Reading side-chain edits in a minibinder for a response regulatory domain

The target, a response regulatory domain-containing protein from Bacteroidota: MRDPKDLKILFAEDNRIIQRIAFFTFGQMGIPIDFASNGKEALEMYRNKKYDLILMDMQMPVMDGLEATRQIRAFEKETNPDNRVYIVALTANIISEKKDECLLAGMDDFMEKPFQEQKLRSLLLKSF

The starting binder, 66 residues long: PPFSLDELQRLLQRFQQAAERARAAAARDGGGFDEPDGDPPDEMEEKILKMLDEFMAEFERRRRAN

The two are predicted to dock like this:
Amino acid sequence: MRDPKDLKILFAEDNRIIQRIAFFTFGQMGIPIDFASNGKEALEMYRNKKYDLILMDMQMPVMDGLEATRQIRAFEKETNPDNRVYIVALTANIISEKKDECLLAGMDDFMEKPFQEQKLRSLLLKSF
Amino acid sequence: PPFSLDELQRLLQRFQQAAERARAAAARDGGGFDEPDGDPPDEMEEKILKMLDEFMAEFERRRRAN
């Protein structure tokens, strides 16, 4: 039973306009979503709540998505290694030569920006 | 005017692209967030958010009318 409305999703994105668009887009799908405005906040929220999916913007100030992913994976290894959140990198250039670095940091998949409802639905169907 | 789901999605994609271009431009100008001069970017962001909210609310009203 994997109703998308039961998924707990965190979107790490520093741009409030993009956050608002994501809120509307997931709302059209009936799926609740939480937001973090940087990688440090994403890590803190993950420490306090179990998530099924993190959509991680790669180009955040303060703590970028790559460093946030590394710290999330370290936290999981220390506390509950069997509970691994699915992490999708949001990138402007999916052909980026940084894919190996993202995979080594612990990311599971990639999605090219700008996002749209159809691509988000496809991601959820593929992953859950 | 009719405001289809496809038209809304294209509008939202344009807003996303504009936001990413603005982020890139800010990075070229200084990299840091040096907003010492009275916050025009914060006011512009709030106006854009309000306009976006109004567009989305109108879309929902038209969907309910159908």

The site centres on the target's nonpolar Ile17, Ile18, Ile21 and Phe24, beside a loop carrying Lys113, Pro114 and Phe115. Charged target residues, including Asp14, Arg16 and Arg20, border it, and two binder helices lie against it. Every structure and outcome here is a computed view of the interface, with nothing measured in a lab. Each variant is compared with the current lead, initially the starting binder.

Would asparagine in place of the binder's Gln16, with isoleucine in place of Met56, be a gain or a loss for binding? Prediction: a large loss. The variant has no reliable pose. In the lead, Gln16 on the first helix touches the target's Ile21, Pro114 and Phe115 and hydrogen-bonds to the Phe115 backbone, while Met56 on the second meets the target's Phe24. Shorter asparagine may not reach that backbone, but this pairing cannot separate the edits.

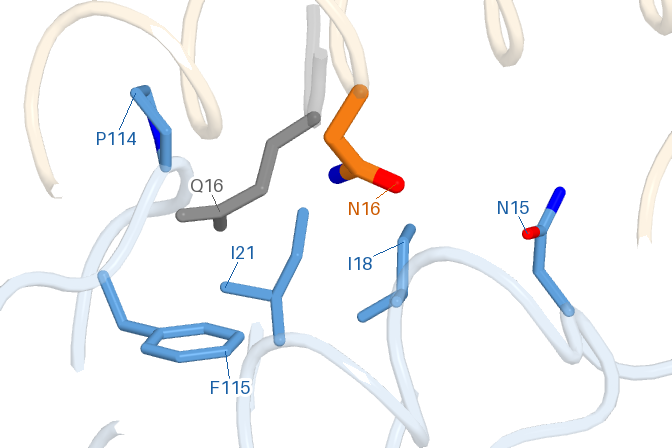
Asparagine at binder position 16, overlaid on the lead's pose near target Ile21 and Phe115, with the old side chain gray, the new orange and the target blue. Each close-up shows one of several predicted models, with close polar atoms joined by dashes; some don't hold up in repeat predictions, and the text doesn't count them.

Is isoleucine in place of the binder's Gln9 enhancing, neutral or detrimental? Prediction: detrimental. Gln9, on the first helix, only grazes the target's Glu117, and isoleucine finds no lasting partner. The hydrogen bond from binder Gln13 to target Gln116 also disappears. A polar side chain may suit this edge better.

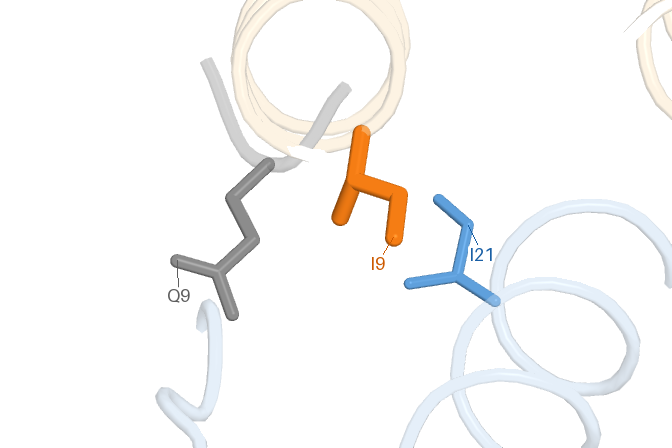
Isoleucine at binder position 9 near target Ile21, with the old binder overlaid on the new pose.

Would histidine in place of the binder's Gln13, with phenylalanine in place of Met56, hurt binding? Prediction: no, likely no real effect. Histidine keeps contact with the target's Pro114 and trades a hydrogen bond to Gln116 for packing against it. Phenylalanine meets the target's Phe24 as methionine does. The lead stands.

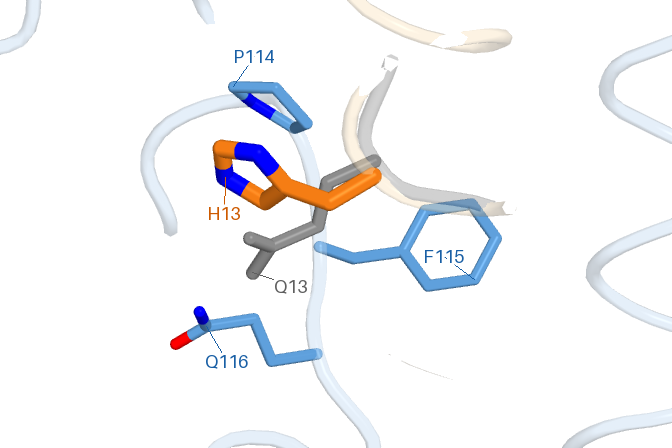
Histidine at binder position 13 beside target Pro114 and Gln116.

Is asparagine in place of the binder's Gln17 a gain or a loss? Prediction: neither one. Gln17 rests against the target's Pro114, which the shorter asparagine only brushes, so this contact seems to contribute little.

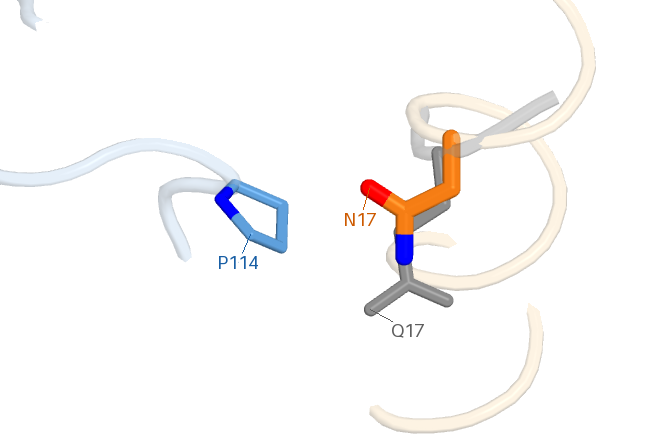
Asparagine at binder position 17 near target Pro114.

How does tyrosine in place of the binder's Phe15 affect predicted affinity? Prediction: it is neutral. Phe15 makes only glancing contact with the target's Ile21, whereas tyrosine hydrogen-bonds to Asn15 and lies against Ile17 and Ile18. The binder's Ala19 and Glu20 lose their contact with Ile18, however, which may cancel the benefit.

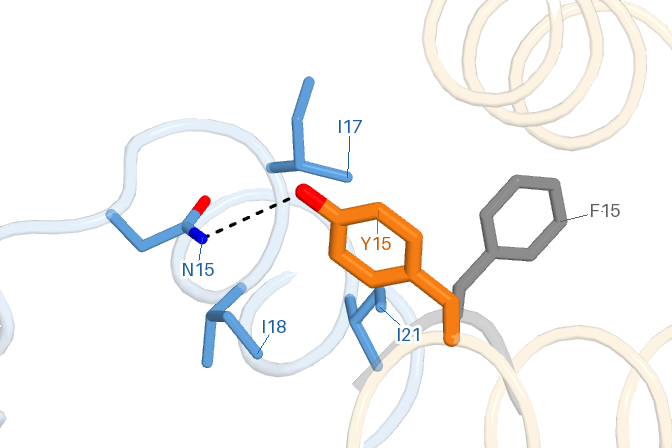
Tyrosine at binder position 15 among target Asn15, Ile17, Ile18 and Ile21.

Would glycine in place of the binder's Leu52 hurt binding? Prediction: yes, it would. Leucine, on the second helix, covers the target's Arg20 and Ile21, while glycine merely skims Ile17. The pose shifts, and binder Leu12 leaves target Phe24. Glycine probably costs both nonpolar bulk and helix stability.

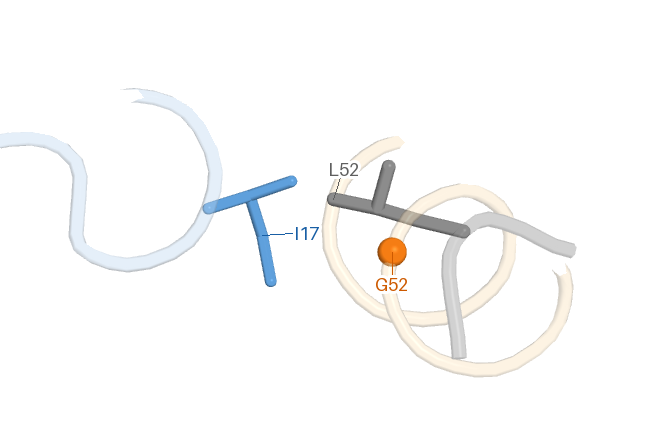
Glycine at binder position 52 near target Ile17, with the old binder overlaid on the new pose.

Would proline in place of the binder's Gln17 be a gain or a loss? Prediction: a large loss. No dependable pose emerges. Since asparagine is tolerated here despite weaker contact with the target's Pro114, the likely cause is the backbone: proline lacks the amide hydrogen a helix needs.

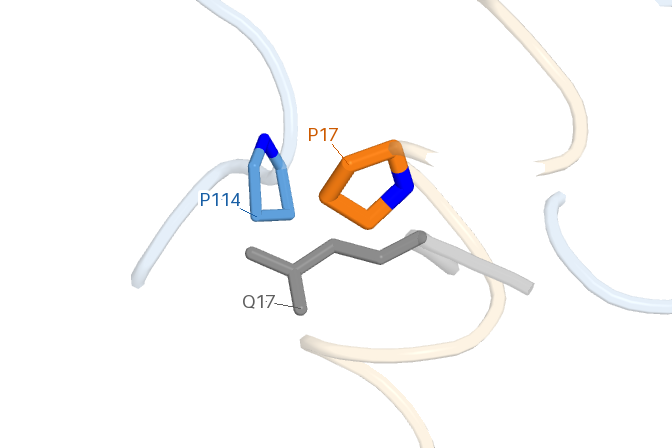
Proline at binder position 17 near target Pro114.

Is serine in place of the binder's Ala19 enhancing, neutral or detrimental? Prediction: strongly detrimental. Alanine's methyl group sits against the target's Ile18, and with serine the complex cannot be placed with confidence. A hydroxyl may be costly to bury against this nonpolar surface.

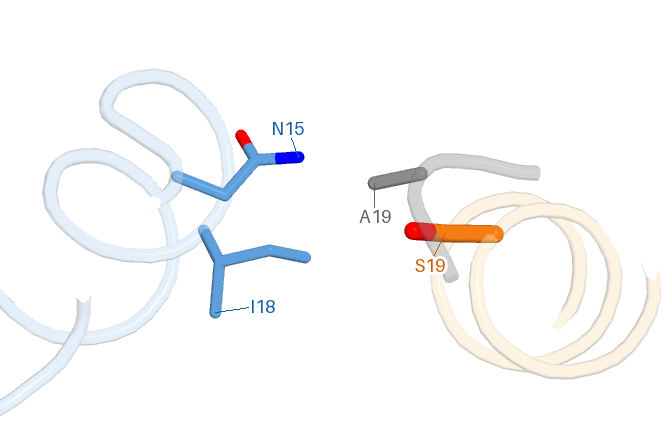
Serine at binder position 19 near target Asn15 and Ile18.

Would tryptophan in place of the binder's Gln13, with isoleucine in place of Met56, hurt binding? Prediction: no, it should help. Tryptophan gives up the hydrogen bond to the target's Gln116 but packs against it and Pro114, perhaps covering more than histidine can. Isoleucine keeps the contact with target Phe24. Neither edit can claim the gain alone, and both enter the current lead. That Ile56 is acceptable here points to Asn16 as the trouble in their earlier pairing.

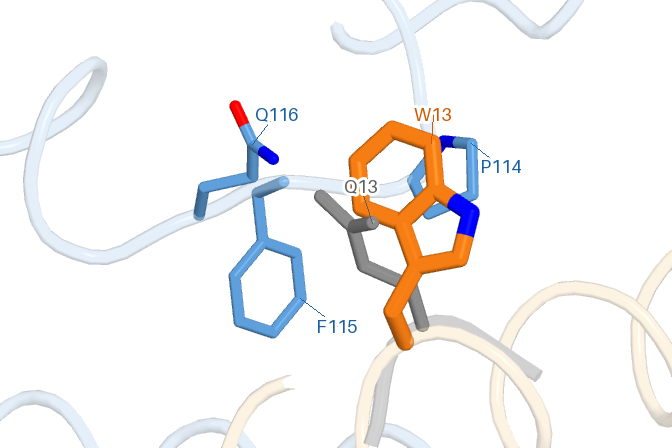
Tryptophan at binder position 13 beside target Pro114, Phe115 and Gln116.

Is serine in place of the binder's Leu5 a gain or a loss? Prediction: a gain. Leucine hardly reaches the target's Gln28, and serine has no steady partner, so local contacts do not explain it. Elsewhere, binder Gln9 gains a hydrogen bond to the target's Glu117 backbone, and binder Ala19 moves from Ile18 to Ile17 while its backbone bonds to target Asn15. Ser5 joins the current lead.

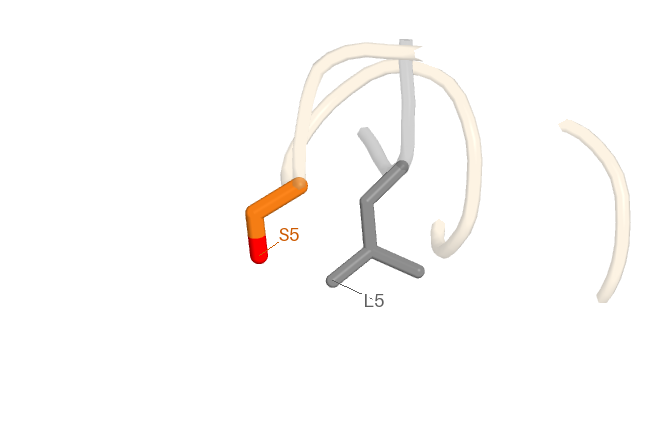
Serine at binder position 5, with the old binder overlaid on the new pose and no target residue close enough to draw.

How does lysine in place of the binder's Arg23, with aspartate in place of Glu60, affect predicted affinity? Prediction: the pair is detrimental. Arginine forms a salt bridge with the target's Asp14. Lysine keeps it and adds bridges to Glu13 and Asp57, but approaches the target's like-charged Lys113. Position 60 stays marginal, near target Phe24. The hydrogen bonds from binder Gln9 and Ala19 vanish, so extra salt bridges do not guarantee a better design.

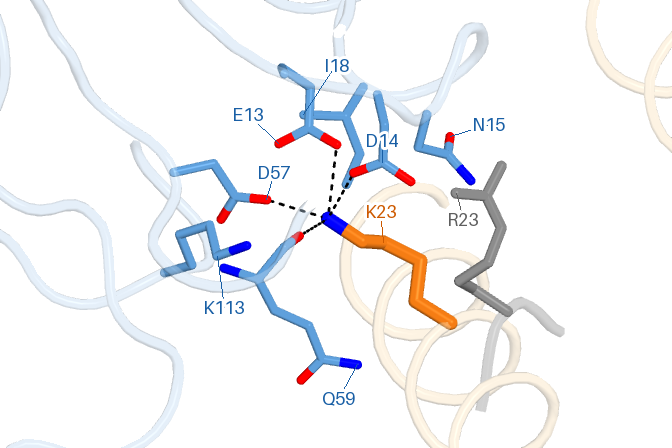
Lysine at binder position 23 near target Glu13, Asp14, Asp57 and Lys113.

Would leucine in place of the binder's Glu20, with valine in place of Ile48, hurt binding? Prediction: yes, it is expected to. Leucine escapes repulsion from the target's Glu13 and lies against Ile18, Lys113 and Pro114, but forfeits the salt bridge to Lys113. Valine, like isoleucine, touches target Ile17. The binder's Gln9 and Ala19 again lose their hydrogen bonds, and either edit could be responsible.

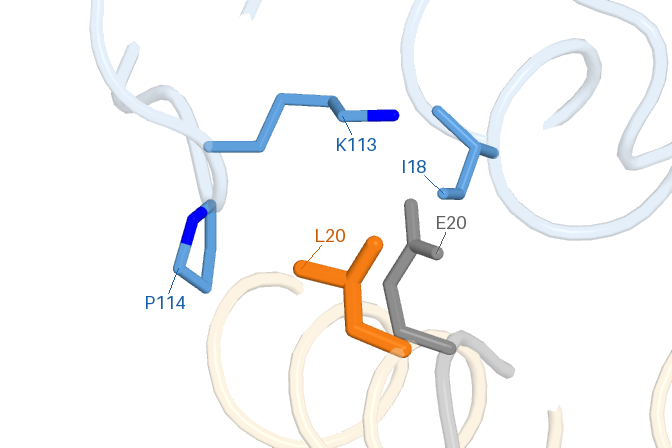
Leucine at binder position 20 beside target Ile18, Lys113 and Pro114.

Would methionine in place of the binder's Gln16 be a gain or a loss? Prediction: a large loss. Methionine keeps the packing on the target's Ile21, Pro114 and Phe115 and adds Ile18, but the hydrogen bond to the Phe115 backbone is gone. This lone edit suggests that filling the space is not enough without glutamine's amide.

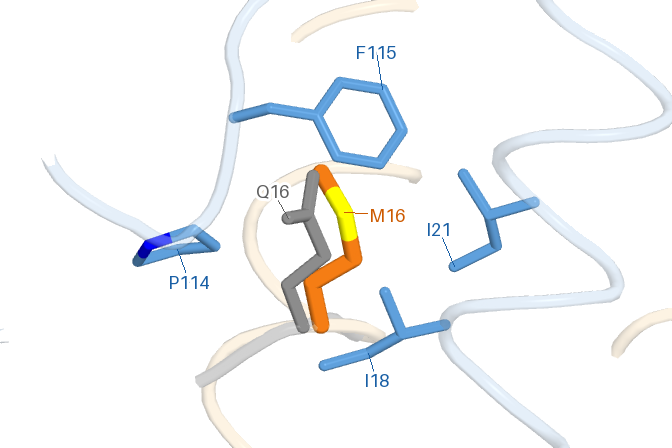
Methionine at binder position 16 among target Ile18, Ile21, Pro114 and Phe115.

Is glutamate in place of the binder's Asp53 enhancing, neutral or detrimental? Prediction: enhancing. Both acids form a salt bridge with the target's Arg20, but glutamate also packs against it. The extra methylene plausibly improves reach, and glutamate suits a helix better. Glu53 is carried into the current lead.

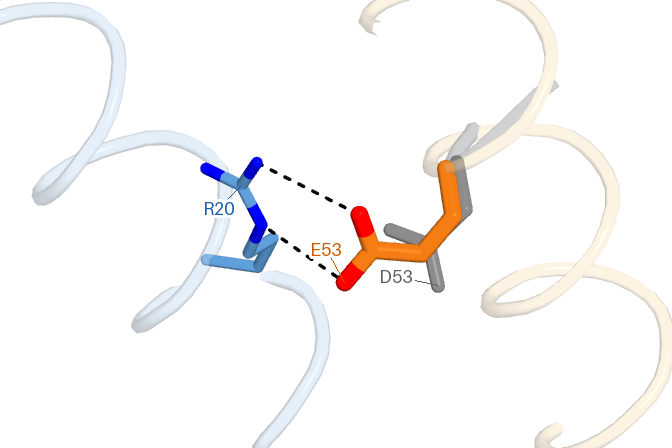
Glutamate at binder position 53 beside target Arg20.

Would arginine in place of the binder's Leu12 hurt binding? Prediction: yes, severely. Arginine retains leucine's contacts with the target's Ile21 and Phe24, adding a hydrogen bond to Gln28 and a salt bridge to Glu117, while binder Gln9 loses its bond to Glu117. The cost of placing a charge on this nonpolar patch may outweigh the new bonds.

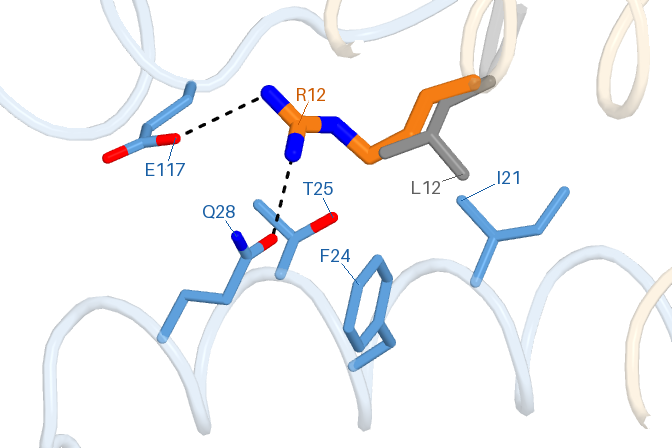
Arginine at binder position 12 among target Ile21, Phe24, Gln28 and Glu117.

Is glutamate in place of the binder's Gln9, with phenylalanine in place of Glu46, a gain or a loss? Prediction: a large loss. No trustworthy pose is found. In the lead, Gln9 bonds to the target's Glu117 backbone and Glu46 pairs with target Arg16. Glutamate could repel Glu117, and phenylalanine cannot form a salt bridge, but their shares are unknown.

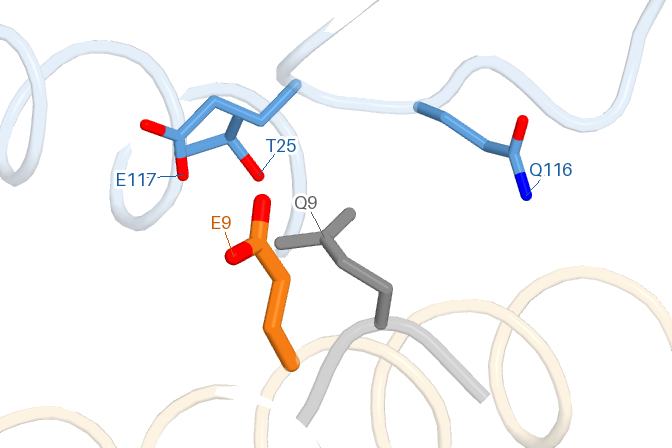
Glutamate at binder position 9, overlaid on the lead's pose near target Gln116 and Glu117.

How does lysine in place of the binder's Gln16, with methionine in place of Leu52, affect predicted affinity? Prediction: the pair is strongly detrimental. The pose shifts. Lysine leaves the target's Pro114 and Phe115, losing the backbone hydrogen bond, and lies against Ile17 and Ile18. Methionine keeps target Arg20 but exchanges Ile21 for Ile17. The result fits a need for Gln16, though Met52 may contribute.

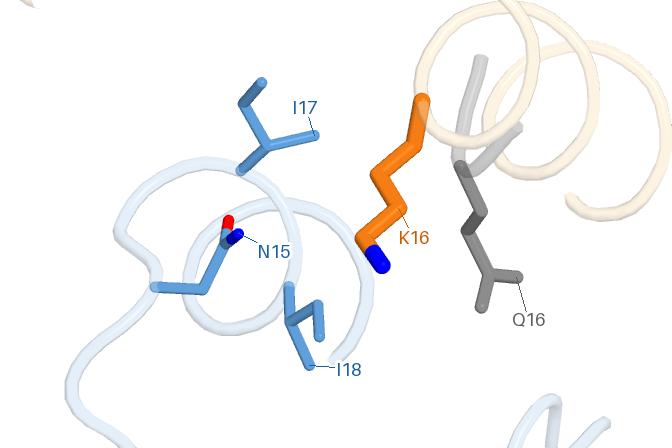
Lysine at binder position 16 near target Asn15, Ile17 and Ile18, with the old binder overlaid on the new pose.

Would methionine in place of the binder's Leu12 hurt binding? Prediction: no, little should change. Methionine covers the target's Ile21 and Phe24 as leucine does. Set beside arginine, this suggests that nonpolar character matters more here than exact shape. The lead keeps Leu12.

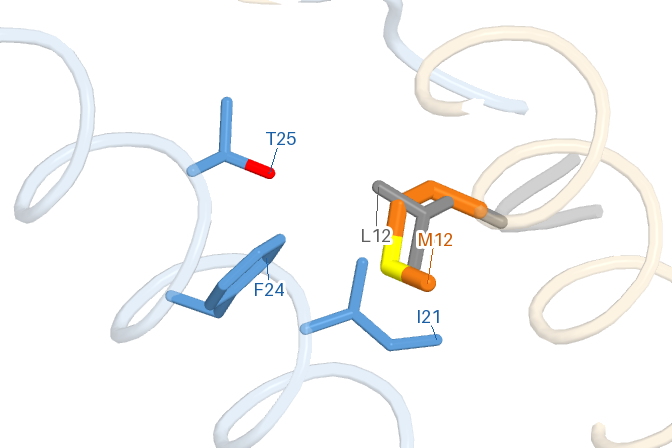
Methionine at binder position 12 near target Ile21 and Phe24.

The best design overall carries Ser5, Trp13, Glu53 and Ile56. It is predicted to be far better than the start, with a confidently modelled interface.

Its sequence: PPFSSDELQRLLWRFQQAAERARAAAARDGGGFDEPDGDPPDEMEEKILKMLEEFIAEFERRRRAN

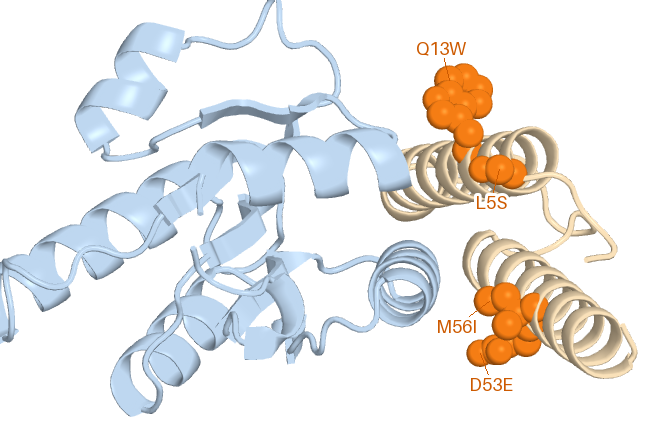
The whole final complex, with the target pale blue, the binder pale orange and side chains that differ from the start as orange spheres.

The predictions favor a nonpolar binder face over the target's Ile17, Ile18, Ile21 and Phe24: leucine or methionine at 12, alanine at 19 and leucine at 52, supported by Leu8, Ile48, Leu49 and Phe59. They favor glutamine at 16, bonded to the target's Phe115 backbone. Binder Trp13, over target Pro114, and Ile56, over target Phe24, are favored as a pair.

Around that core, they favor binder Glu53 against target Arg20, Gln9 near target Glu117, and serine over leucine at 5. With less certainty, since these were edited only in pairs, they favor keeping binder Glu20, Arg23 and Glu46 opposite target Lys113, Asp14 and Arg16. They disfavor replacing the binder's Gln16, or placing arginine at 12, serine at 19, proline at 17 or glycine at 52.